Substitutions in a minibinder against a Streptomyces TetR-like protein

Our target is a tetracycline repressor-like C-terminal domain-containing protein from Streptomyces, possibly just one domain of it: MLGLVESTIAEALERAKASGELTADKDPVELARLFTTFIQGLRVMGAAQAGRKFLESAITAVMRTLD

Our starting binder has 81 residues and three helices: SELDRLLARNVLIAIHAKLYEPKVARVLGETPREVRELIVEALVSIARPVGGEGEEERARRAERIGRRLAGAVREVRRAEQ

This is the structural model for those sequences.
Amino acid sequence: MLGLVESTIAEALERAKASGELTADKDPVELARLFTTFIQGLRVMGAAQAGRKFLESAITAVMRTLD
Amino acid sequence: SELDRLLARNVLIAIHAKLYEPKVARVLGETPREVRELIVEALVSIARPVGGEGEEERARRAERIGRRLAGAVREVRRAEQ
């Protein structure tokens, strides 16, 4: 499951880089690994009842890596 | 599990919405800030259970919350072909 998620995200980011939506300085594989790791952290912290503000802050930060 | 699939799916949708943020905002009739808020809601709704709901109920709620964003992303990606 996680390998498929990682490859799916990497392929999406590769396409975005080719089309110019993701800047040339970004590494699609590195970002895919970050997002795959983030998915697990979000699941764990949500199940541990992390507050909305905590999760929101983390989501905002990870999405900013795509800037 | 179904929730795991939905979380992964919604993260992928969120990535696309962020990458195409101005176009997604236009399709939705929202501001870019409102798109960012929809991304947060789509992910928080899956990650944080609300009291008393079962797994299926959380899955349906999370899918409903993510549906507008998913539709807009699909439309934007189709137009970019």
């Amino acid at each position: 499951m996680l390998g498929l998620v990682e490859s799916t995200i990497a392929e999406a980011l590769e396409r975005a880089k080719a089309s110019g939506e993701l800047t040339a300085d970004k590494d699609p594989v590195e970002l895919a690994r970050l997002f795959t790791t983030f998915i697990q952290g979000l699941r764990v912290m949500g199940a541990a009842q992390a507050g909305r503000k905590f999760l929101e802050s983390a989501i905002t930060a990870v999405m900013r890596t795509l800037d | 599990s179904e929730l795991d699939r939905l979380l992964a799916r919604n993260v992928l949708i969120a990535i696309h919405a962020k990458l195409y943020e101005p176009k997604v905002a236009r399709v939705l009739g929202e501001t870019p800030r409102e798109v960012r808020e929809l991304i947060v809601e789509a992910l928080v709704s899956i990650a944080r259970p609300v009291g008393g709901e079962g797994e299926e109920e959380r899955a349906r709620r999370a899918e409903r919350i993510g549906r507008r964003l998913a539709g807009a992303v699909r439309e934007v990606r189709r137009a970019e072909q």

Let's begin with the site, which is mostly helical. The target offers hydrophobic side chains, including Ile9, Phe35, Ile39, Leu42, Ile59, Met63 and Leu66, along with the charged Glu21, Arg43, Arg52 and Asp67. The binder meets them with its first two helices.

Every structure and effect I describe is computed, and none is confirmed by experiment. At each step, a script makes substitutions in the current lead, the best binder design so far.

Step 1. We begin in helix 2, with p.Leu43Ile and p.Pro49Phe. Leu43 rests against target Ile59, while Pro49 just grazes target Gly46. If these substitutions are made, the binder is predicted to bind far worse. No reliable pose emerges, so we keep the starting design. A branch close to the backbone at 43 or a bulky ring at 49 may fit poorly, but we can't separate the two.

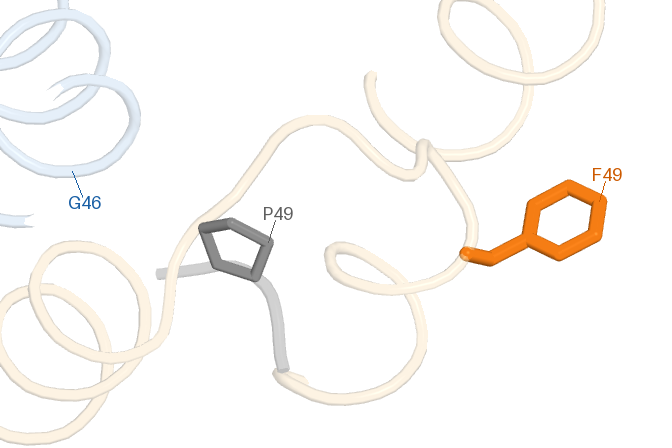
Here p.Pro49Phe is overlaid on the earlier pose near target Gly46, with the old side chain gray, the new one orange and the target's residues blue. In every panel, a dashed line is a polar contact in that particular model; a bond that most other predictions lack is treated as absent in the text.

Step 2. Next come p.Ala8Asn in helix 1 and p.Val50Phe in helix 2. Ala8 lightly brushes target Val5 and Ile39, and Val50 has no lasting contact. In silico, the pair should raise affinity, and it carries forward in the current lead. Asn8 sits against target Val5 and hydrogen-bonds to target Arg43, which Phe50 also contacts, although binder Arg48 loses its hydrogen bond to the backbone of target Ala50. An amide and an aromatic ring are both good partners for arginine, so either could be helping.

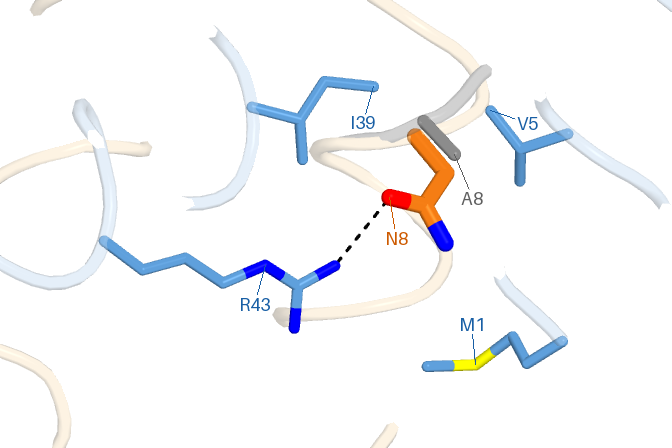
The substitution p.Ala8Asn appears with target Met1, Val5, Ile39 and Arg43.

Step 3. Now take p.Glu2Asp, p.Tyr20Lys and p.Arg58Ala. Of the old residues, only Tyr20, in helix 1, steadily touches the target, at Glu21. With these three, predicted affinity falls sharply. The binder can't be placed with confidence, and the old contacts offer no clear reason, since lysine would seem a natural partner for glutamate.

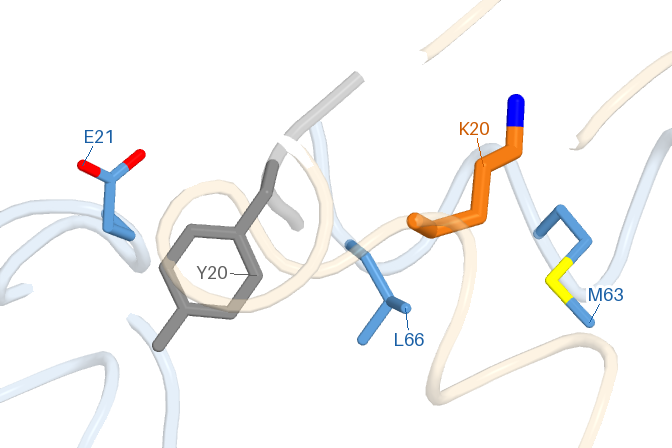
Overlaid on the earlier pose, p.Tyr20Lys is drawn with target Glu21, Met63 and Leu66.

Step 4. Here p.Tyr20Lys comes with p.Ser45Ala in helix 2. Tyr20 leans on target Glu21, while Ser45 has no regular partner on the target. Incorporating both is expected to reduce affinity greatly. Again there's no dependable pose to explain it, and alanine is normally comfortable in a helix.

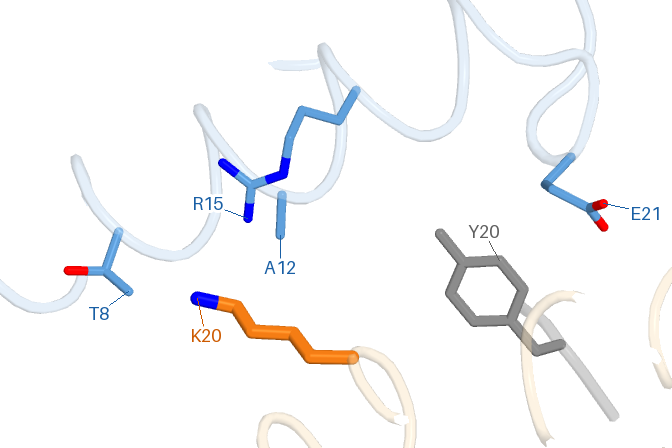
This overlay on the earlier pose shows p.Tyr20Lys with target Thr8, Ala12, Arg15 and Glu21.

Step 5. Consider p.Lys18Arg, p.Arg36Asn and p.Ala70Arg. Lys18, in helix 1, lies against target Met63 and Leu66 and forms a salt bridge with Asp67; the other two make no consistent contact. So, variant versus current lead: the variant is predicted to bind much more weakly. The binder shifts, Arg18 only skims target Asp67, and binder Asn8 leaves target Val5. Arginine keeps the charge but changes the shape, which might matter here, though its companions could also be responsible.

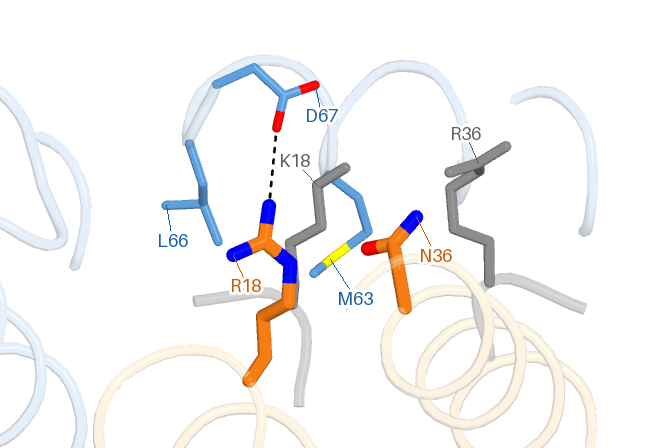
We see p.Lys18Arg and p.Arg36Asn with target Met63, Leu66 and Asp67.

Step 6. This step combines p.Lys18Arg, p.Tyr20Lys and p.Ser45Ala. Lys18 engages target Met63, Leu66 and Asp67, Tyr20 meets target Glu21, and Ser45 has no steady partner. If all three are made, the binder should bind far worse, by the prediction. No trustworthy arrangement comes back, so the cause stays open.

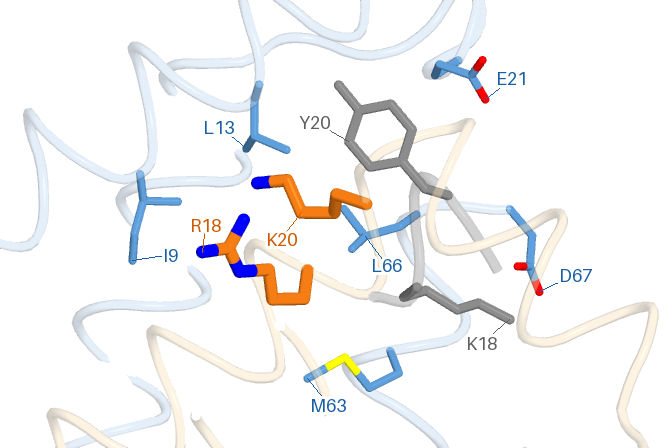
Laid onto the earlier pose, p.Lys18Arg and p.Tyr20Lys appear with target residues including Glu21, Met63, Leu66 and Asp67.

Step 7. We turn to p.Leu12Phe in helix 1, with p.Val40Ile and p.Glu41Ile in helix 2. Leu12 contacts target Thr8 and Ile9, Val40 touches target Glu56, and Glu41 forms a salt bridge with target Arg52. In silico, this set should lower affinity substantially. The pose is uncertain, but crowding by larger side chains and removal of the charge pair are both plausible causes.

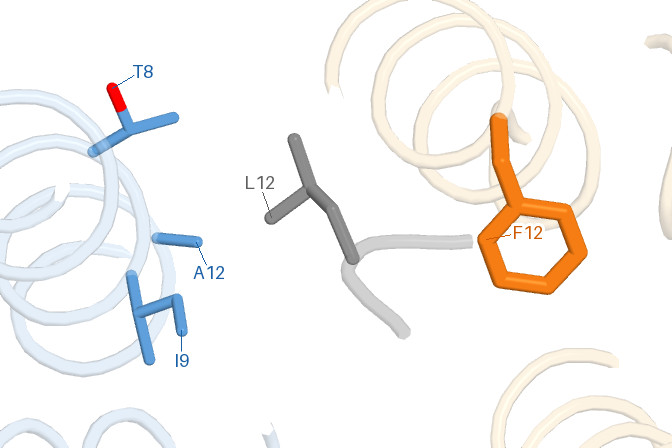
The substitution p.Leu12Phe is superimposed on the earlier pose, with target Thr8, Ile9 and Ala12.

Step 8. Now each helix gets one substitution: p.Lys18Arg, p.Pro49Val and p.Arg64Ser. Lys18 meets target Met63, Leu66 and Asp67, Pro49 brushes target Gly46, Ala47 and Gln49, and Arg64 has no lasting contact. With these, computed affinity drops steeply, and no convincing complex forms. Both variants replacing Pro49 fare badly, so its backbone constraint may matter, though neither changes it alone.

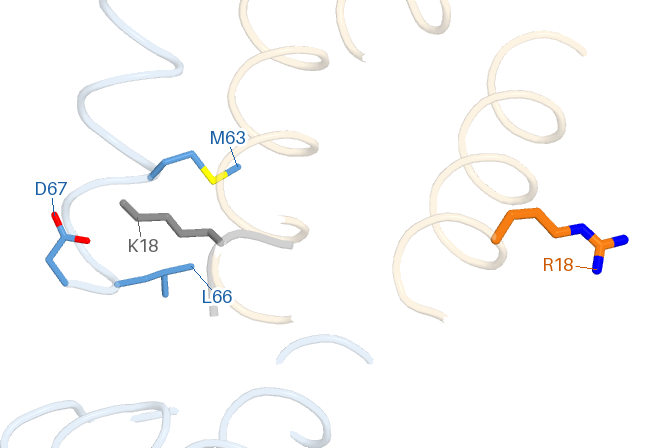
On the earlier pose, p.Lys18Arg is overlaid with target Met63, Leu66 and Asp67 in view.

Step 9. Here p.Tyr20Lys is paired with p.Arg74Glu in helix 3. Tyr20 rests on target Glu21, and Arg74 doesn't steadily touch the target. Incorporating the pair is predicted to cut affinity severely. Without a credible pose, we can't tell whether the lost ring or the altered charges matter more.

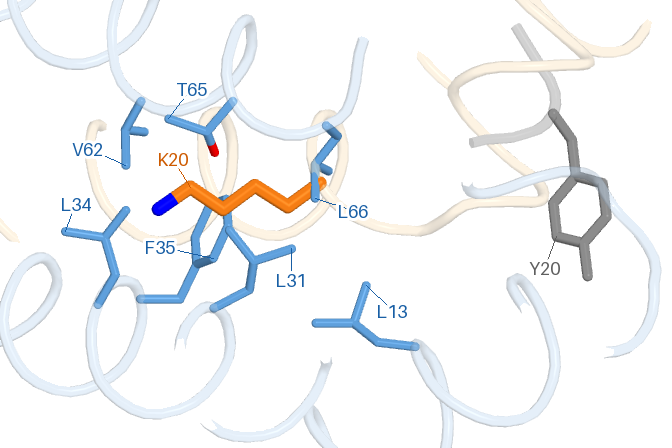
An overlay on the earlier pose shows p.Tyr20Lys with target residues including Leu13, Phe35 and Leu66.

Step 10. Take p.Leu19Trp, p.Tyr20Lys and p.Leu43Tyr together. Leu19, in helix 1, nestles among target Leu13, Ala16, Leu22 and Leu66; Tyr20 touches target Glu21, and Leu43 target Ile59. So, against the current lead, this variant is modelled to bind far more weakly. Lys20 forms a salt bridge with target Glu21, and Tyr43 reaches target Phe38, Leu42, Ile59 and Met63. But Trp19 gives up target Leu22 and Leu66, and binder Asp4, Ala14 and Ile15 each lose packing. The larger rings may gain their own contacts by propping other residues away.

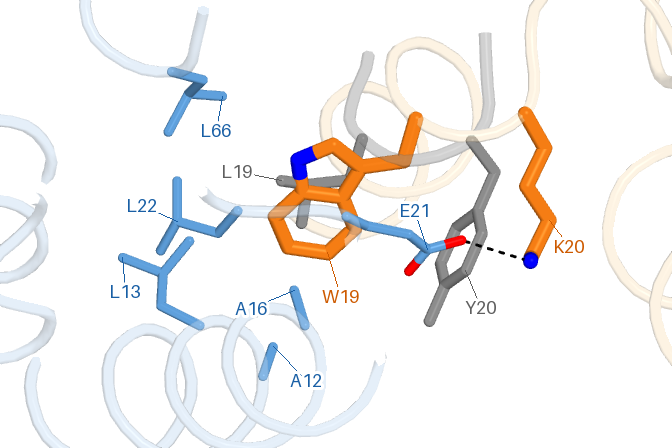
Here are p.Leu19Trp and p.Tyr20Lys with target residues including Leu13, Ala16, Glu21, Leu22 and Leu66.

Step 11. Next are p.Asn8Val and, in helix 2, p.Ile39Trp and p.Val44Asn. Asn8 contacts target Val5 and Arg43, binder Ile39 meets target Met63, and Val44 lies against target Arg52. If these are made, the binder is expected to bind worse. Trp39 reaches target Ile59 as well as Met63, but Val8 and Asn44 make only glancing contacts, and binder Asp4, Leu7 and Ala14 lose packing. Valine can't supply the side-chain hydrogen bond, and the added ring probably doesn't repay the losses.

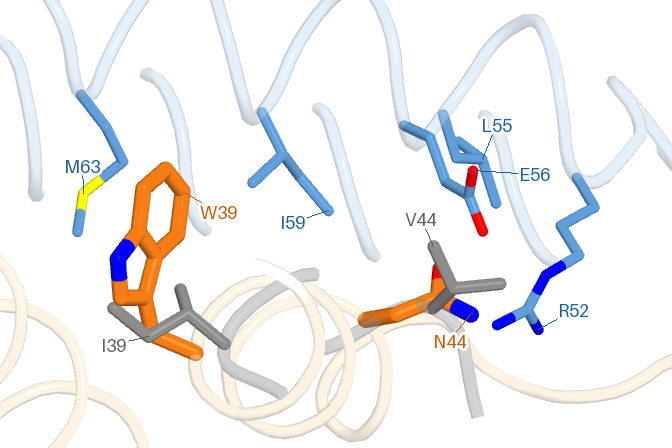
The substitutions p.Val44Asn and p.Ile39Trp appear with target Arg52, Leu55, Glu56, Ile59 and Met63.

Step 12. Now we have p.Leu7Ala, p.Tyr20Phe and p.Arg77Val. Leu7, in helix 1, presses against target Ile39 and Arg43, Tyr20 meets target Glu21, and Arg77, in helix 3, sits near the like-charged target Arg15. In silico, these should lower affinity a great deal. The binder moves, and none of the new residues holds a contact. Losing the leucine's bulk may outweigh any relief of repulsion, though the missing tyrosine hydroxyl could also count.

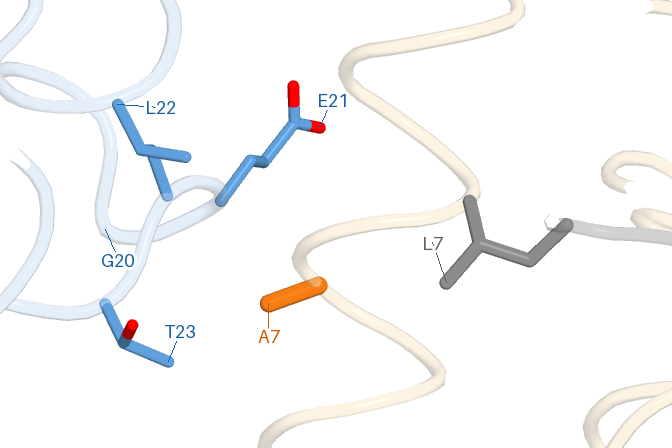
With the old binder laid onto the new pose, p.Leu7Ala is shown with target Gly20, Glu21, Leu22 and Thr23.

Step 13. This time p.Lys18Arg accompanies p.Arg74Glu. Lys18 contacts target Met63, Leu66 and Asp67, whereas Arg74 has no regular partner. With this pair, predicted affinity falls a long way. In a shifted pose, neither new residue stays on the target, and binder Ala14 and Ile15 lose target Met63 and Leu66, respectively. That patch seems to be disturbed, but either substitution could be the cause.

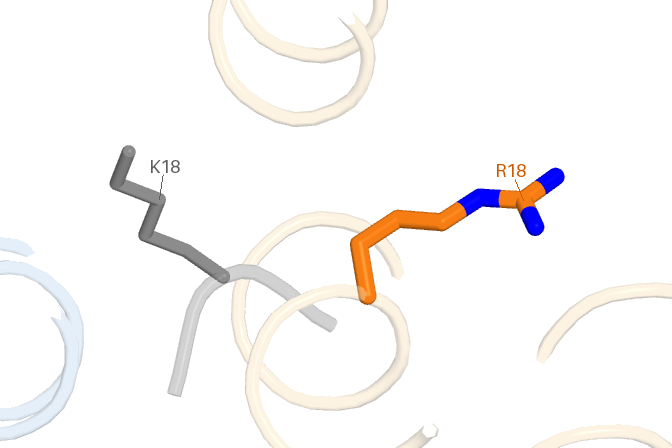
The old binder is laid onto the new pose at p.Lys18Arg, with no target residue near enough to draw.

Step 14. Consider p.Tyr20Asn and p.Glu41Val. Tyr20 lies against target Glu21, and Glu41 pairs with target Arg52. Incorporating both is computed to reduce affinity heavily, and the binder finds no reliable placement. As in step 7, removing the acid at 41 is a plausible contributor, though it isn't isolated.

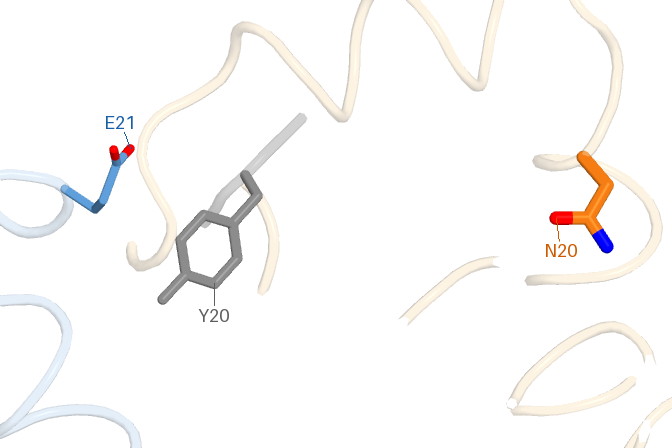
Superimposed on the earlier pose, p.Tyr20Asn appears with target Glu21.

Step 15. Here p.Lys18Arg and p.Tyr20Lys come with p.Thr31Ser. Lys18 meets target Met63, Leu66 and Asp67, Tyr20 meets target Glu21, and Thr31, in a loop, has no lasting contact. So, variant versus current lead: the variant is predicted to bind tighter, and all three substitutions carry forward. Arg18 keeps the lysine's contacts, and Lys20 forms a salt bridge with target Glu21 as binder Lys23 loses its own. Binder Leu19 lets go of target Leu13, but Phe50 gains target Ala47, and the backbone of binder Gly51 hydrogen-bonds to target Gly46 and Gln49. This added contact may underlie the gain. Yet step 6 has the same substitutions at 18 and 20, differing only at 31 and 45, and the contacts don't explain that contrast.

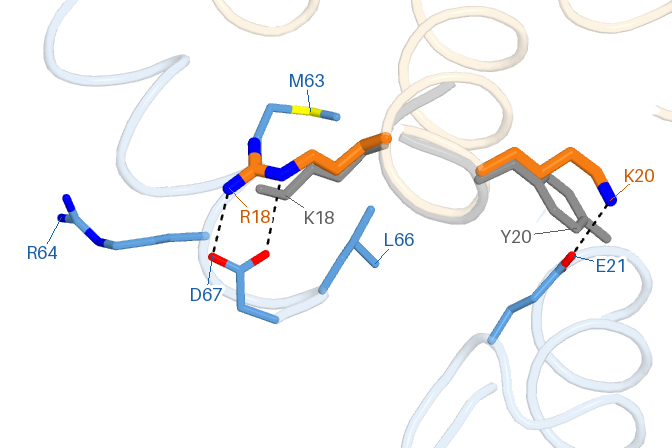
We see p.Lys18Arg and p.Tyr20Lys with target Glu21, Met63, Arg64, Leu66 and Asp67.

Step 16. Now take p.His16Lys in helix 1 and p.Phe50Gln. His16 grazes target Ala12, while Phe50 lies against target Arg43 and Ala47. If both are made, the binder is predicted to bind far worse. The pose changes, neither new residue keeps a contact, and binder Leu7, Leu12 and Ile15 lose packing. The ring at 50 may help seat the binder, though the new charge at 16 could also disrupt it.

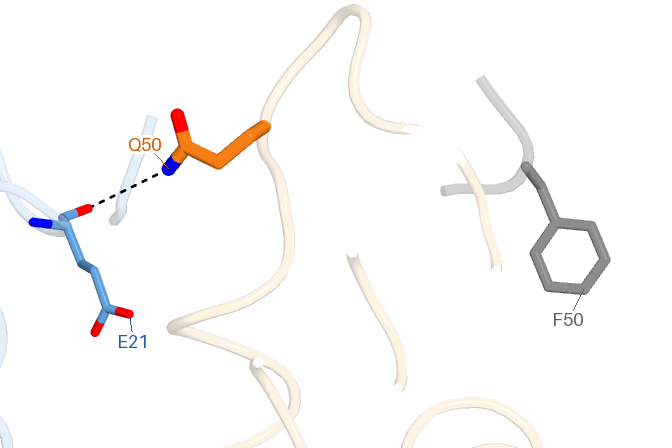
With the old binder overlaid on the new pose, p.Phe50Gln is drawn with target Glu21.

The best design overall comes from step 15, carries p.Ala8Asn, p.Lys18Arg, p.Tyr20Lys, p.Thr31Ser and p.Val50Phe, and is predicted to bind better than the start, with a confidently modelled interface: SELDRLLNRNVLIAIHARLKEPKVARVLGESPREVRELIVEALVSIARPFGGEGEEERARRAERIGRRLAGAVREVRRAEQ

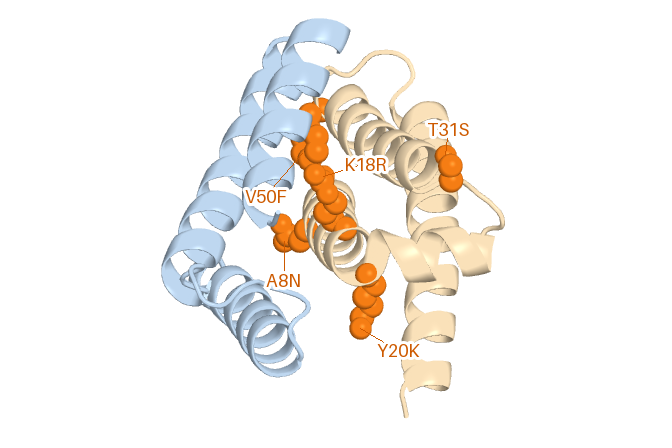
The whole final complex shows the target in pale blue, the binder in pale orange and the side chains changed from the start as orange spheres.

So what does this target want? The predictions favor a core of moderately sized aliphatic side chains: binder Leu7, Val11, Leu12, Ile15 and Leu19 on helix 1, and Ile39, Leu43 and Val44 on helix 2. They also favor an amide at binder position 8 together with an aromatic ring at 50, although in the final model Asn8 keeps only its contact with target Val5.

Around that core, they favor complementary charges: binder Asp4 and Glu41 for target Arg43 and Arg52, and binder Arg18 and Lys20 for target Asp67 and Glu21. Context matters, because Arg18 and Lys20 come out ahead only together and alongside Ser31; every other variant containing either fares far worse.

Finally, the predictions disfavor variants that put large rings into the aliphatic core, shrink binder Leu7, or replace binder Glu41, Pro49 or Phe50. Each of those changes comes in company with others, so treat them as cautions rather than isolated effects.